# Mutations at the interface of a minibinder and an XRE family regulator

The target was an XRE family transcriptional regulator from *Haemophilus parahaemolyticus*, or possibly one domain of it.

Target sequence: MDNLKPNAKEFYNPSPEYISGLIAIIQNKTGFSLAKIDYMLGLSRGTLRNYMRDPQTDERYRPHPYTVQFTLEELIKNLQAEKSE

Starting binder sequence: SIEFLLALIDILASEVPVPPEVQKAIEELKKNGKASKETREELVKLYKEKIKKEKNPEFKEDYEEALDVLEGTNSGVSIAIGILQLLIAIKRQQ

Predicted complex (target, then binder):
């Protein structure tokens, strides 16, 4: 039970480097634009970009919510499972 | 950590033609954990040139998004994210 996901208390990583890496993995595997991923997640255009900005210097930065992180992680798992028959 | 981004950059860099300005920035990130001001300025100029030359609005937007991530401070993480986004933009056009 302690390793059950979703579980923000244990697994949330709010860093822009982490979410940027997840996004890059998805873009590399799918060829999707950043705007396409925003749309798929039901986010307004430009939302994922704001998660990737420098939190020290860019006022437009917002930390991603765990729900977005979890959704991207699950999408990656689904993309990896596509090779299974 | 920046190591996660660098690993992804290595994967993408093996799959696309890497501009010299980007290769220089990658080397500086690996050596120093950041890029020099001069190298960052060269990257910004490269991204702006790609935006100006691109006729397809979707690919133009890809480069604009990569530039927007790059703009700001000269932190190593921000530079790595900007590079990663540019390499993705290049790959999407192949």
């Amino acid at each position: 039970m302690d390793n059950l996901k979703p579980n923000a208390k244990e697994f949330y990583n709010p860093s822009p480097e982490y979410i940027s890496g997840l996004i890059a993995i998805i873009q590399n595997k799918t060829g999707f634009s950043l705007a396409k991923i925003d749309y798929m997640l039901g986010l307004s255009r430009g939302t994922l970009r704001n998660y990737m900005r420098d939190p020290q210097t860019d006022e437009r930065y917002r930390p991603h919510p765990y729900t977005v992180q979890f959704t991207l992680e699950e999408l990656i798992k689904n993309l990896q499972a596509e090779k299974s028959e | 950590s920046i190591e996660f981004l660098l690993a992804l950059i290595d994967i993408l860099a093996s799959e696309v033609p890497v501009p010299p300005e980007v290769q220089k920035a990658i080397e500086e990130l690996k050596k120093n954990g950041k890029a020099s001001k001069e190298t960052r300025e060269e990257l910004v100029k490269l991204y702006k040139e790609k935006i100006k030359k691109e006729k397809n609005p979707e690919f133009k937007e890809d480069y604009e998004e990569a530039l927007d991530v790059l703009e700001g401070t000269n932190s190593g993480v921000s530079i790595a994210i900007g590079i990663l986004q540019l390499l993705i933009a290049i790959k999407r056009q192949q």

All structures and changes in binding were predicted by computation, and none was checked experimentally.

## Binder helices 1 and 5 against the target's E17 to N28

The first candidate, I88N in the binder's fifth helix, was a better predicted binder than the starting design. Isoleucine had rested on the target's A24 and Q27. Asparagine lay against Q27 and N28 and hydrogen-bonded to the A24 backbone, suggesting that a small amide suited this partly polar site, although the pose also shifted. This became the working design.

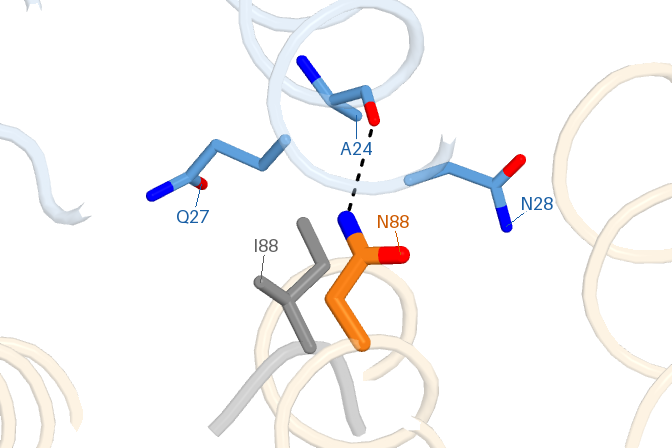
I88N beside the target's A24, Q27 and N28, with the old side chain gray, the new one orange and target residues blue. The close-ups each come from a single predicted structure, whose polar contacts are dashed; the text counts only contacts that most of the models share.

With L8M, E15Y, F59V and E61D together, the predicted effect was strongly negative. The original residues had touched the target at G21 and I25, N28, G31 to S33, and R45, respectively. No reliable pose emerged, and no single mutation could be blamed.

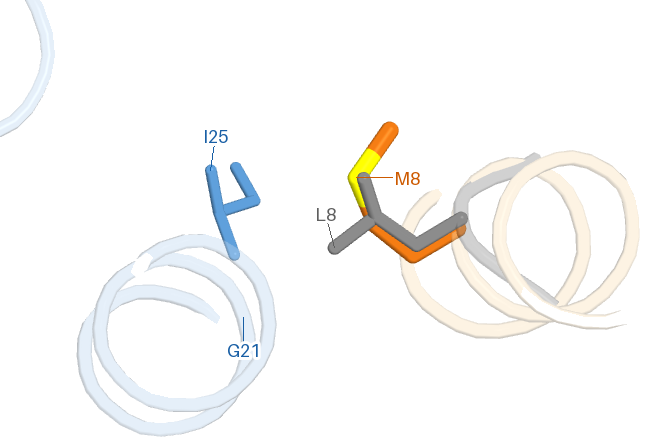
L8M near the target's G21 and I25, with the variant laid onto the earlier design's pose.

L8Y alone was predicted to be highly deleterious. Leucine had covered the target's G21 and I25, whereas tyrosine reached only I25, and the binder's F4 also left G21. The ring was probably too bulky for the close approach that glycine allows.

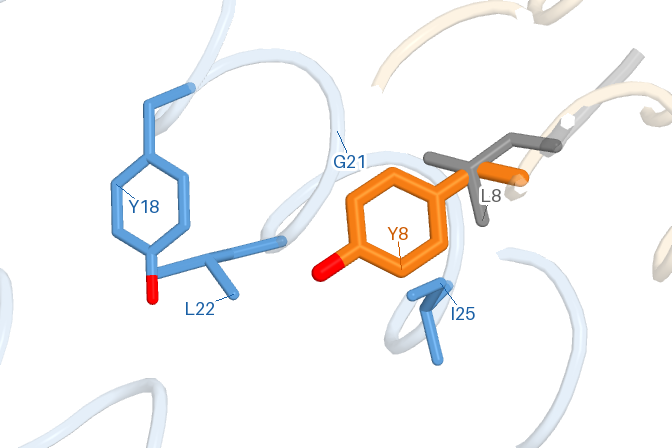
L8Y among the target's Y18, G21, L22 and I25.

N88V was inferior by the score. Valine retained contact with the target's Q27 but lost N28 and, lacking a polar side chain, could not bond to the A24 backbone.

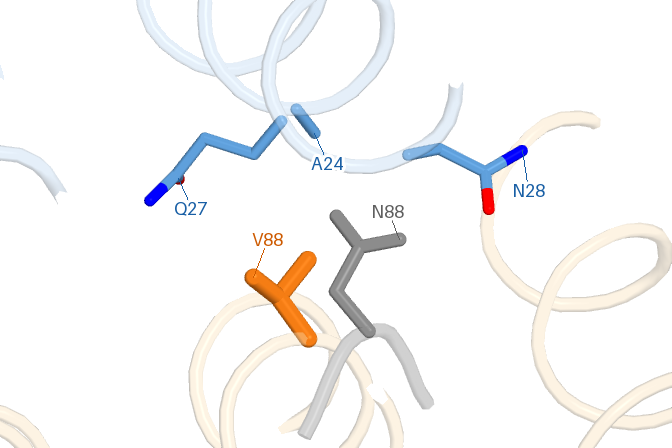
N88V beside the target's A24, Q27 and N28.

When N88V was combined with L5N, F59L and S78N, the modelled interface deteriorated sharply. The binder's N5 gained hydrogen bonds to the target's E17 and S20, and N78 bonded to D54. However, L59 gave up the target's G31 to S33, and V88 again lacked the backbone bond. The added hydrogen bonds evidently did not compensate.

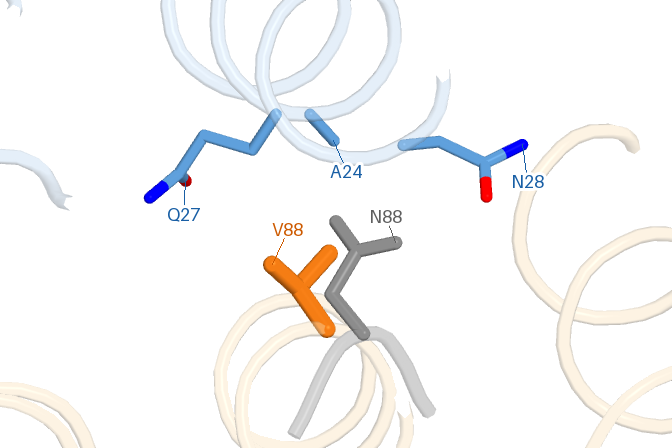
N88V, one of this candidate's mutations, near the target's A24, Q27 and N28.

L12R with L84F gave a much poorer predicted binder. The leucines had sat against the target's N28 and A24, respectively. Larger side chains may have crowded that helix, but no dependable pose was available to show it.

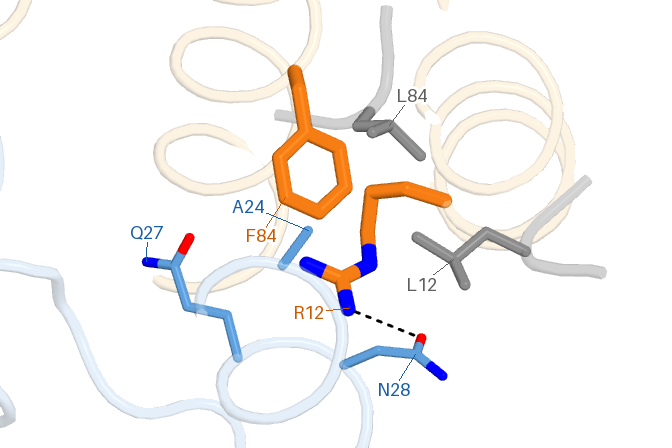
L84F and L12R with the target's A24, Q27 and N28.

For L5H, the predicted effect was heavily negative. Leucine had leaned on the target's E17, and the histidine variant could not be placed with confidence, leaving the cause unclear.

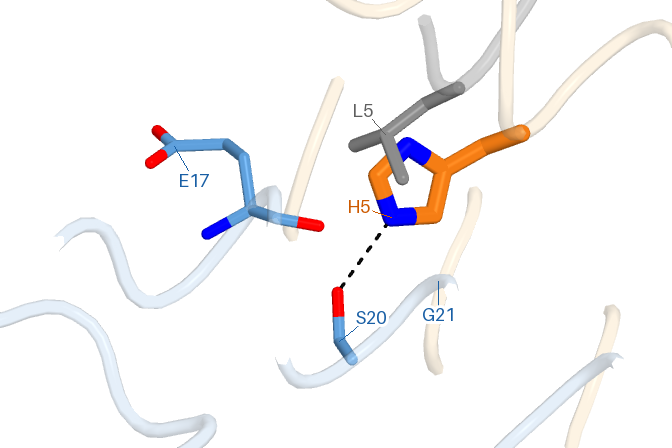
L5H near the target's E17, S20 and G21.

The combination of F4Q, E58K, F59S and I81Y was far inferior by the score. It removed aromatic rings from the target's Y18 and G21 and from G31 to S33, reversed a charge beside S33, and enlarged the residue facing S20. The pose was too uncertain to separate these effects.

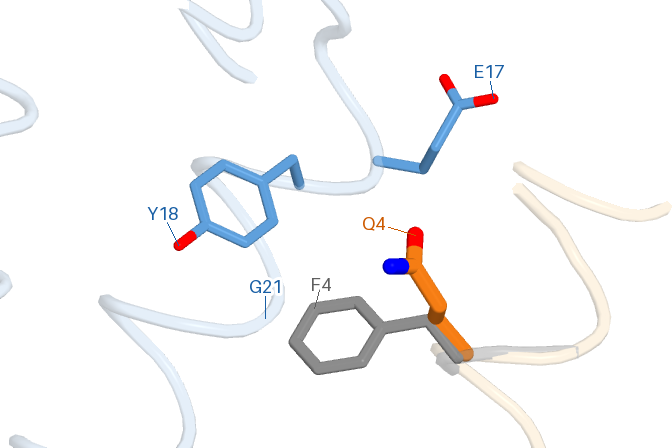
F4Q near the target's E17, Y18 and G21, with the variant laid onto the earlier design's pose.

N88K was predicted to be severely deleterious. No trustworthy pose was found, but a long, charged lysine was plausibly a poor substitute for the short amide that had bonded to the target's A24 backbone.

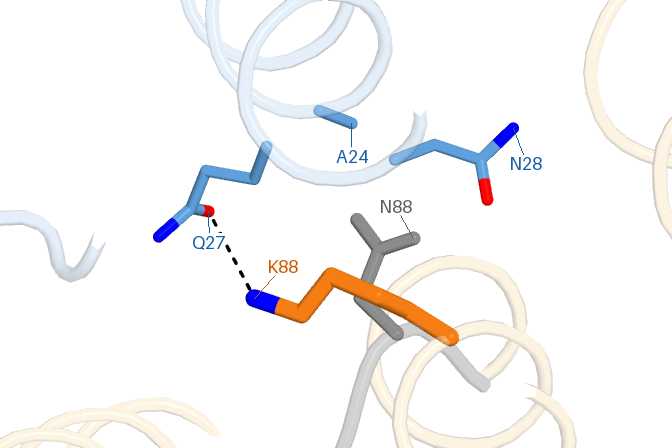
N88K beside the target's A24, Q27 and N28.

## Binder helices 4 and 5 and the connecting loop

After E58Y and L84I, the modelled interface deteriorated greatly. Tyrosine kept contact with the target's A35 and reached R45, but lost the glutamate's hydrogen bond to S33. Isoleucine, branched nearer its backbone than leucine, only grazed the target's A24. Either loss could have contributed.

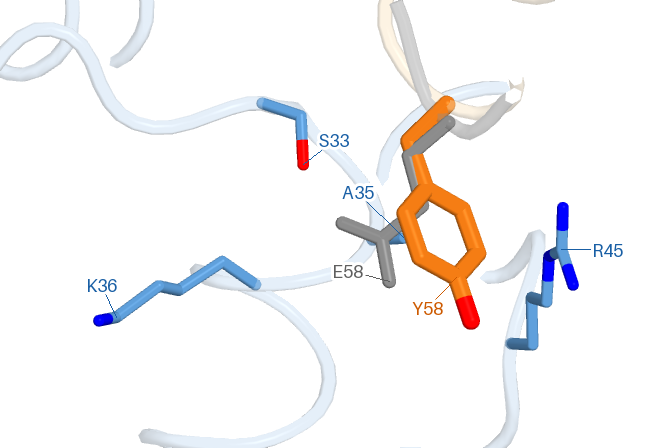
E58Y among the target's S33, A35, K36 and R45.

A candidate carrying D62S, A66R, T73A and N88L was a far poorer predicted binder. The binder's D62, T73 and N88 had hydrogen-bonded to the target's L34 backbone, D54 and A24 backbone, respectively, while A66 had no stable contact. Removing those polar groups together may explain why no convincing pose formed.

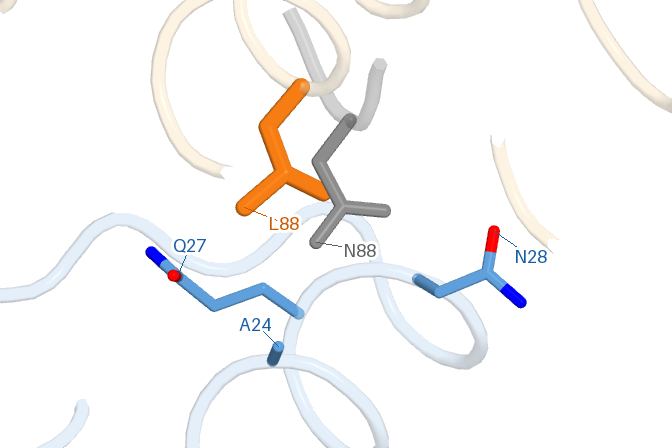
N88L with the target's A24, Q27 and N28.

L8Q, D68E, Q85V and N88H had a strongly negative predicted effect. In a shifted pose, the binder's Q8 left the target's G21 and bonded to K29, while H88 bonded to the backbone of Q27 instead of A24. V85 made only glancing contacts. E68 lost the salt bridge to the target's R60 despite keeping its charge, so side-chain length may have mattered.

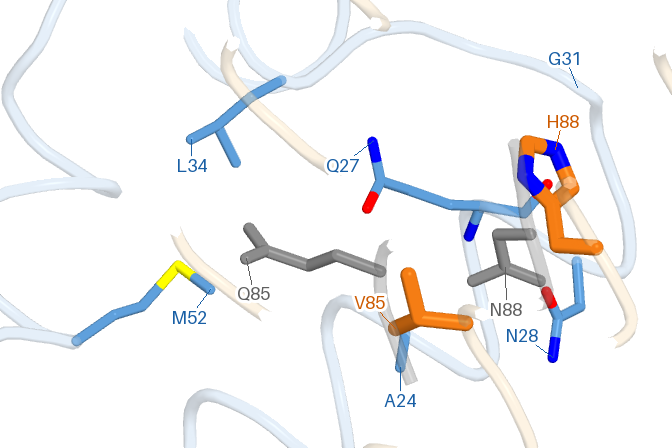
N88H and Q85V near the target's A24, Q27, N28 and M52.

T73S with R92K was predicted to be beneficial. Serine preserved the hydrogen bond to the target's D54 and also settled against that residue. Arginine had merely brushed the target's G31, whereas lysine lay on it and bonded to its backbone. The binder's D68 also gained a salt bridge to the target's R49. The smaller side chains may have seated more closely, though neither was tested alone. Both entered the working design.

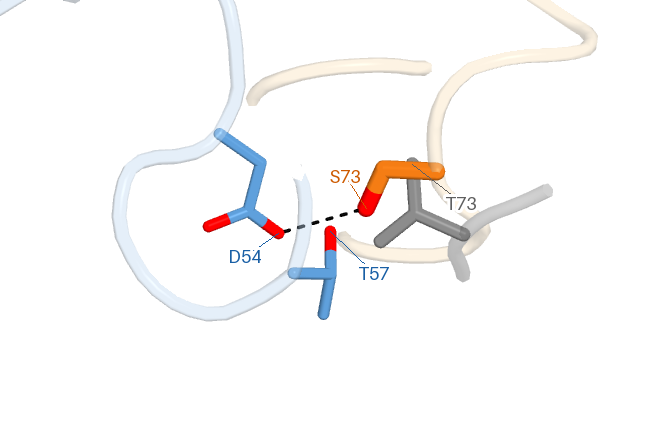
T73S beside the target's D54 and T57.

V69W and S73V yielded a poorer predicted binder. Tryptophan extended valine's contact with the target's R49 to M52 and R53, but V73 touched T57 in place of the hydrogen bond to D54. Broader contact was thus no guarantee of a predicted gain.

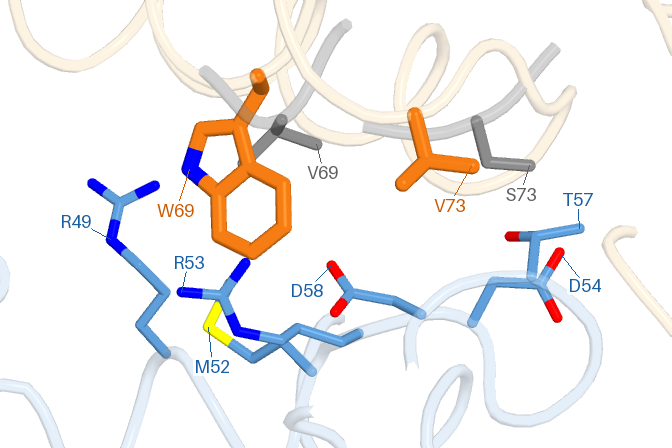
V69W and S73V with the target's R49, M52, R53, D54 and T57.

Together, L12V, E65D, V69I and N88I were predicted to be roughly neutral. The binder's D65 formed a salt bridge with the target's R49, and I69 added contact with M52. Meanwhile, V12 drew back from the target's N28, and I88 lost the hydrogen bonds to A24 and N28. Gains and losses may have cancelled, and the working design was kept.

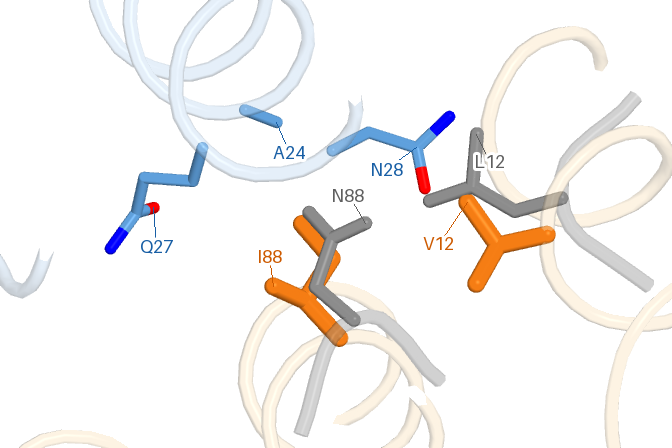
N88I and L12V near the target's A24, Q27 and N28.

With S73T and I81K, the modelled interface deteriorated substantially. Threonine still bonded to the target's D54, while lysine stayed on S20 and added a bond to the M52 backbone. The contacts did not explain the result, although partly burying a charge where isoleucine had been could have been costly.

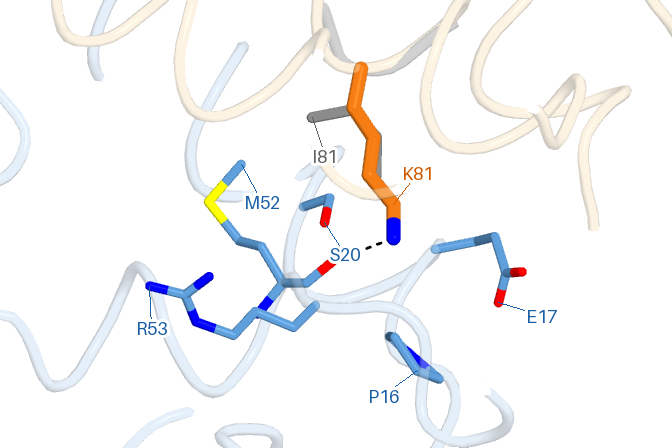
I81K among the target's E17, S20, M52 and R53.

The set L12V, V69I, V77S and S78G was superior by the score. Serine kept valine's contact with the target's E17 and added a hydrogen bond, and I69 again spanned R49 and M52. V12 only skimmed the target's N28, and G78 gave up a marginal contact with D54. Elsewhere, the binder's E65 gained a salt bridge to the target's R49, while S73 lost its bond to D54. The credit could not be divided, and all four mutations joined the working design.

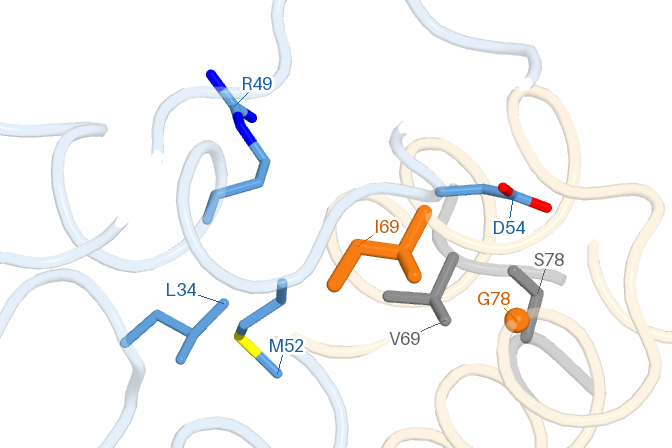
V69I and S78G with the target's L34, R49, M52 and D54.

L84K with N88D was predicted to be very deleterious. Lysine remained on the target's A24 and bonded to N28, but aspartate made only faint contact with Q27 and N28. Although similar in shape to asparagine, aspartate cannot donate a hydrogen bond to a backbone carbonyl, a likely reason that the bond to A24 disappeared.

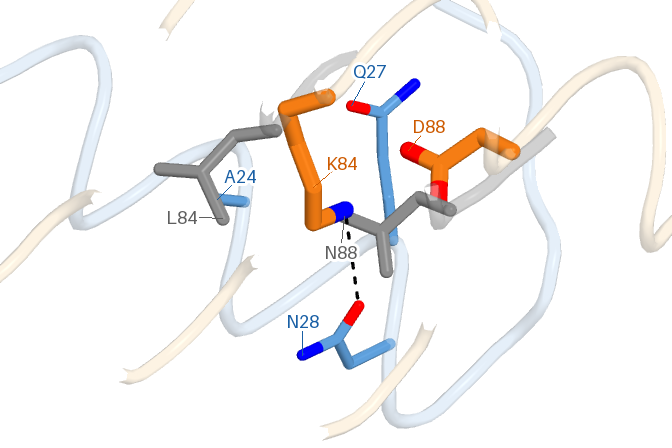
N88D and L84K beside the target's A24, Q27 and N28.

## The resulting interface

The best design carried L12V, V69I, T73S, V77S, S78G, I88N and R92K. It was a far better predicted binder than the starting design, and its interface was modelled with confidence.

Final binder sequence: SIEFLLALIDIVASEVPVPPEVQKAIEELKKNGKASKETREELVKLYKEKIKKEKNPEFKEDYEEALDILEGSNSGSGIAIGILQLLNAIKKQQ

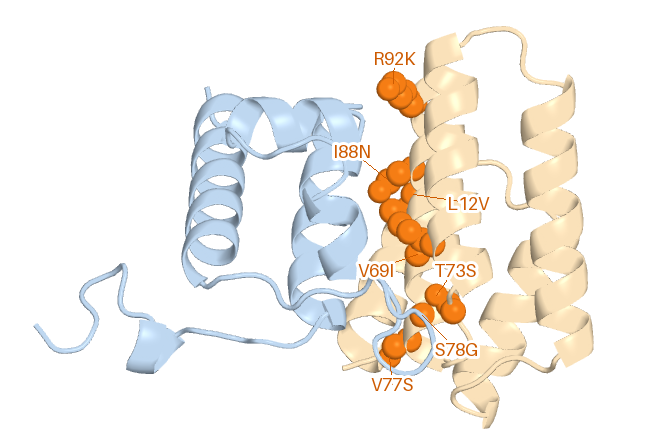
The whole final complex, with the target pale blue, the binder pale orange and side chains that differ from the start as orange spheres.

Along the target's E17 to I25, the predictions favored hydrophobic side chains of closely matched size: the binder's F4 on Y18 and G21, L5 on E17, L8 on G21 and I25, I81 on S20 and M52, and L84 on A24. Tyrosine at binder position 8 and histidine at 5 were each strongly disfavored, while the evidence at 4, 81 and 84 came only from combined mutations.

Toward the end of that target helix, they favored polar partners. Asparagine at binder position 88, bonded to the target's A24 backbone and N28, outperformed isoleucine, valine and lysine in single substitutions. Around it, the binder's E15 and K91 bonded to N28, Q85 to Q27, and K92 to the G31 backbone.

The target's arginines were met by acidic binder residues, with E61 at R45, E65 at R49, and D68 at R49, R53 and R60, alongside I69 on R49 and M52. The binder's G72, N74 and S75 supplied hydrogen bonds to the target's T57 and D54, and S77 bonded to E17. Overall, the predictions favored retaining these polar pairings and avoiding added bulk or charge against the target's S20 to I25.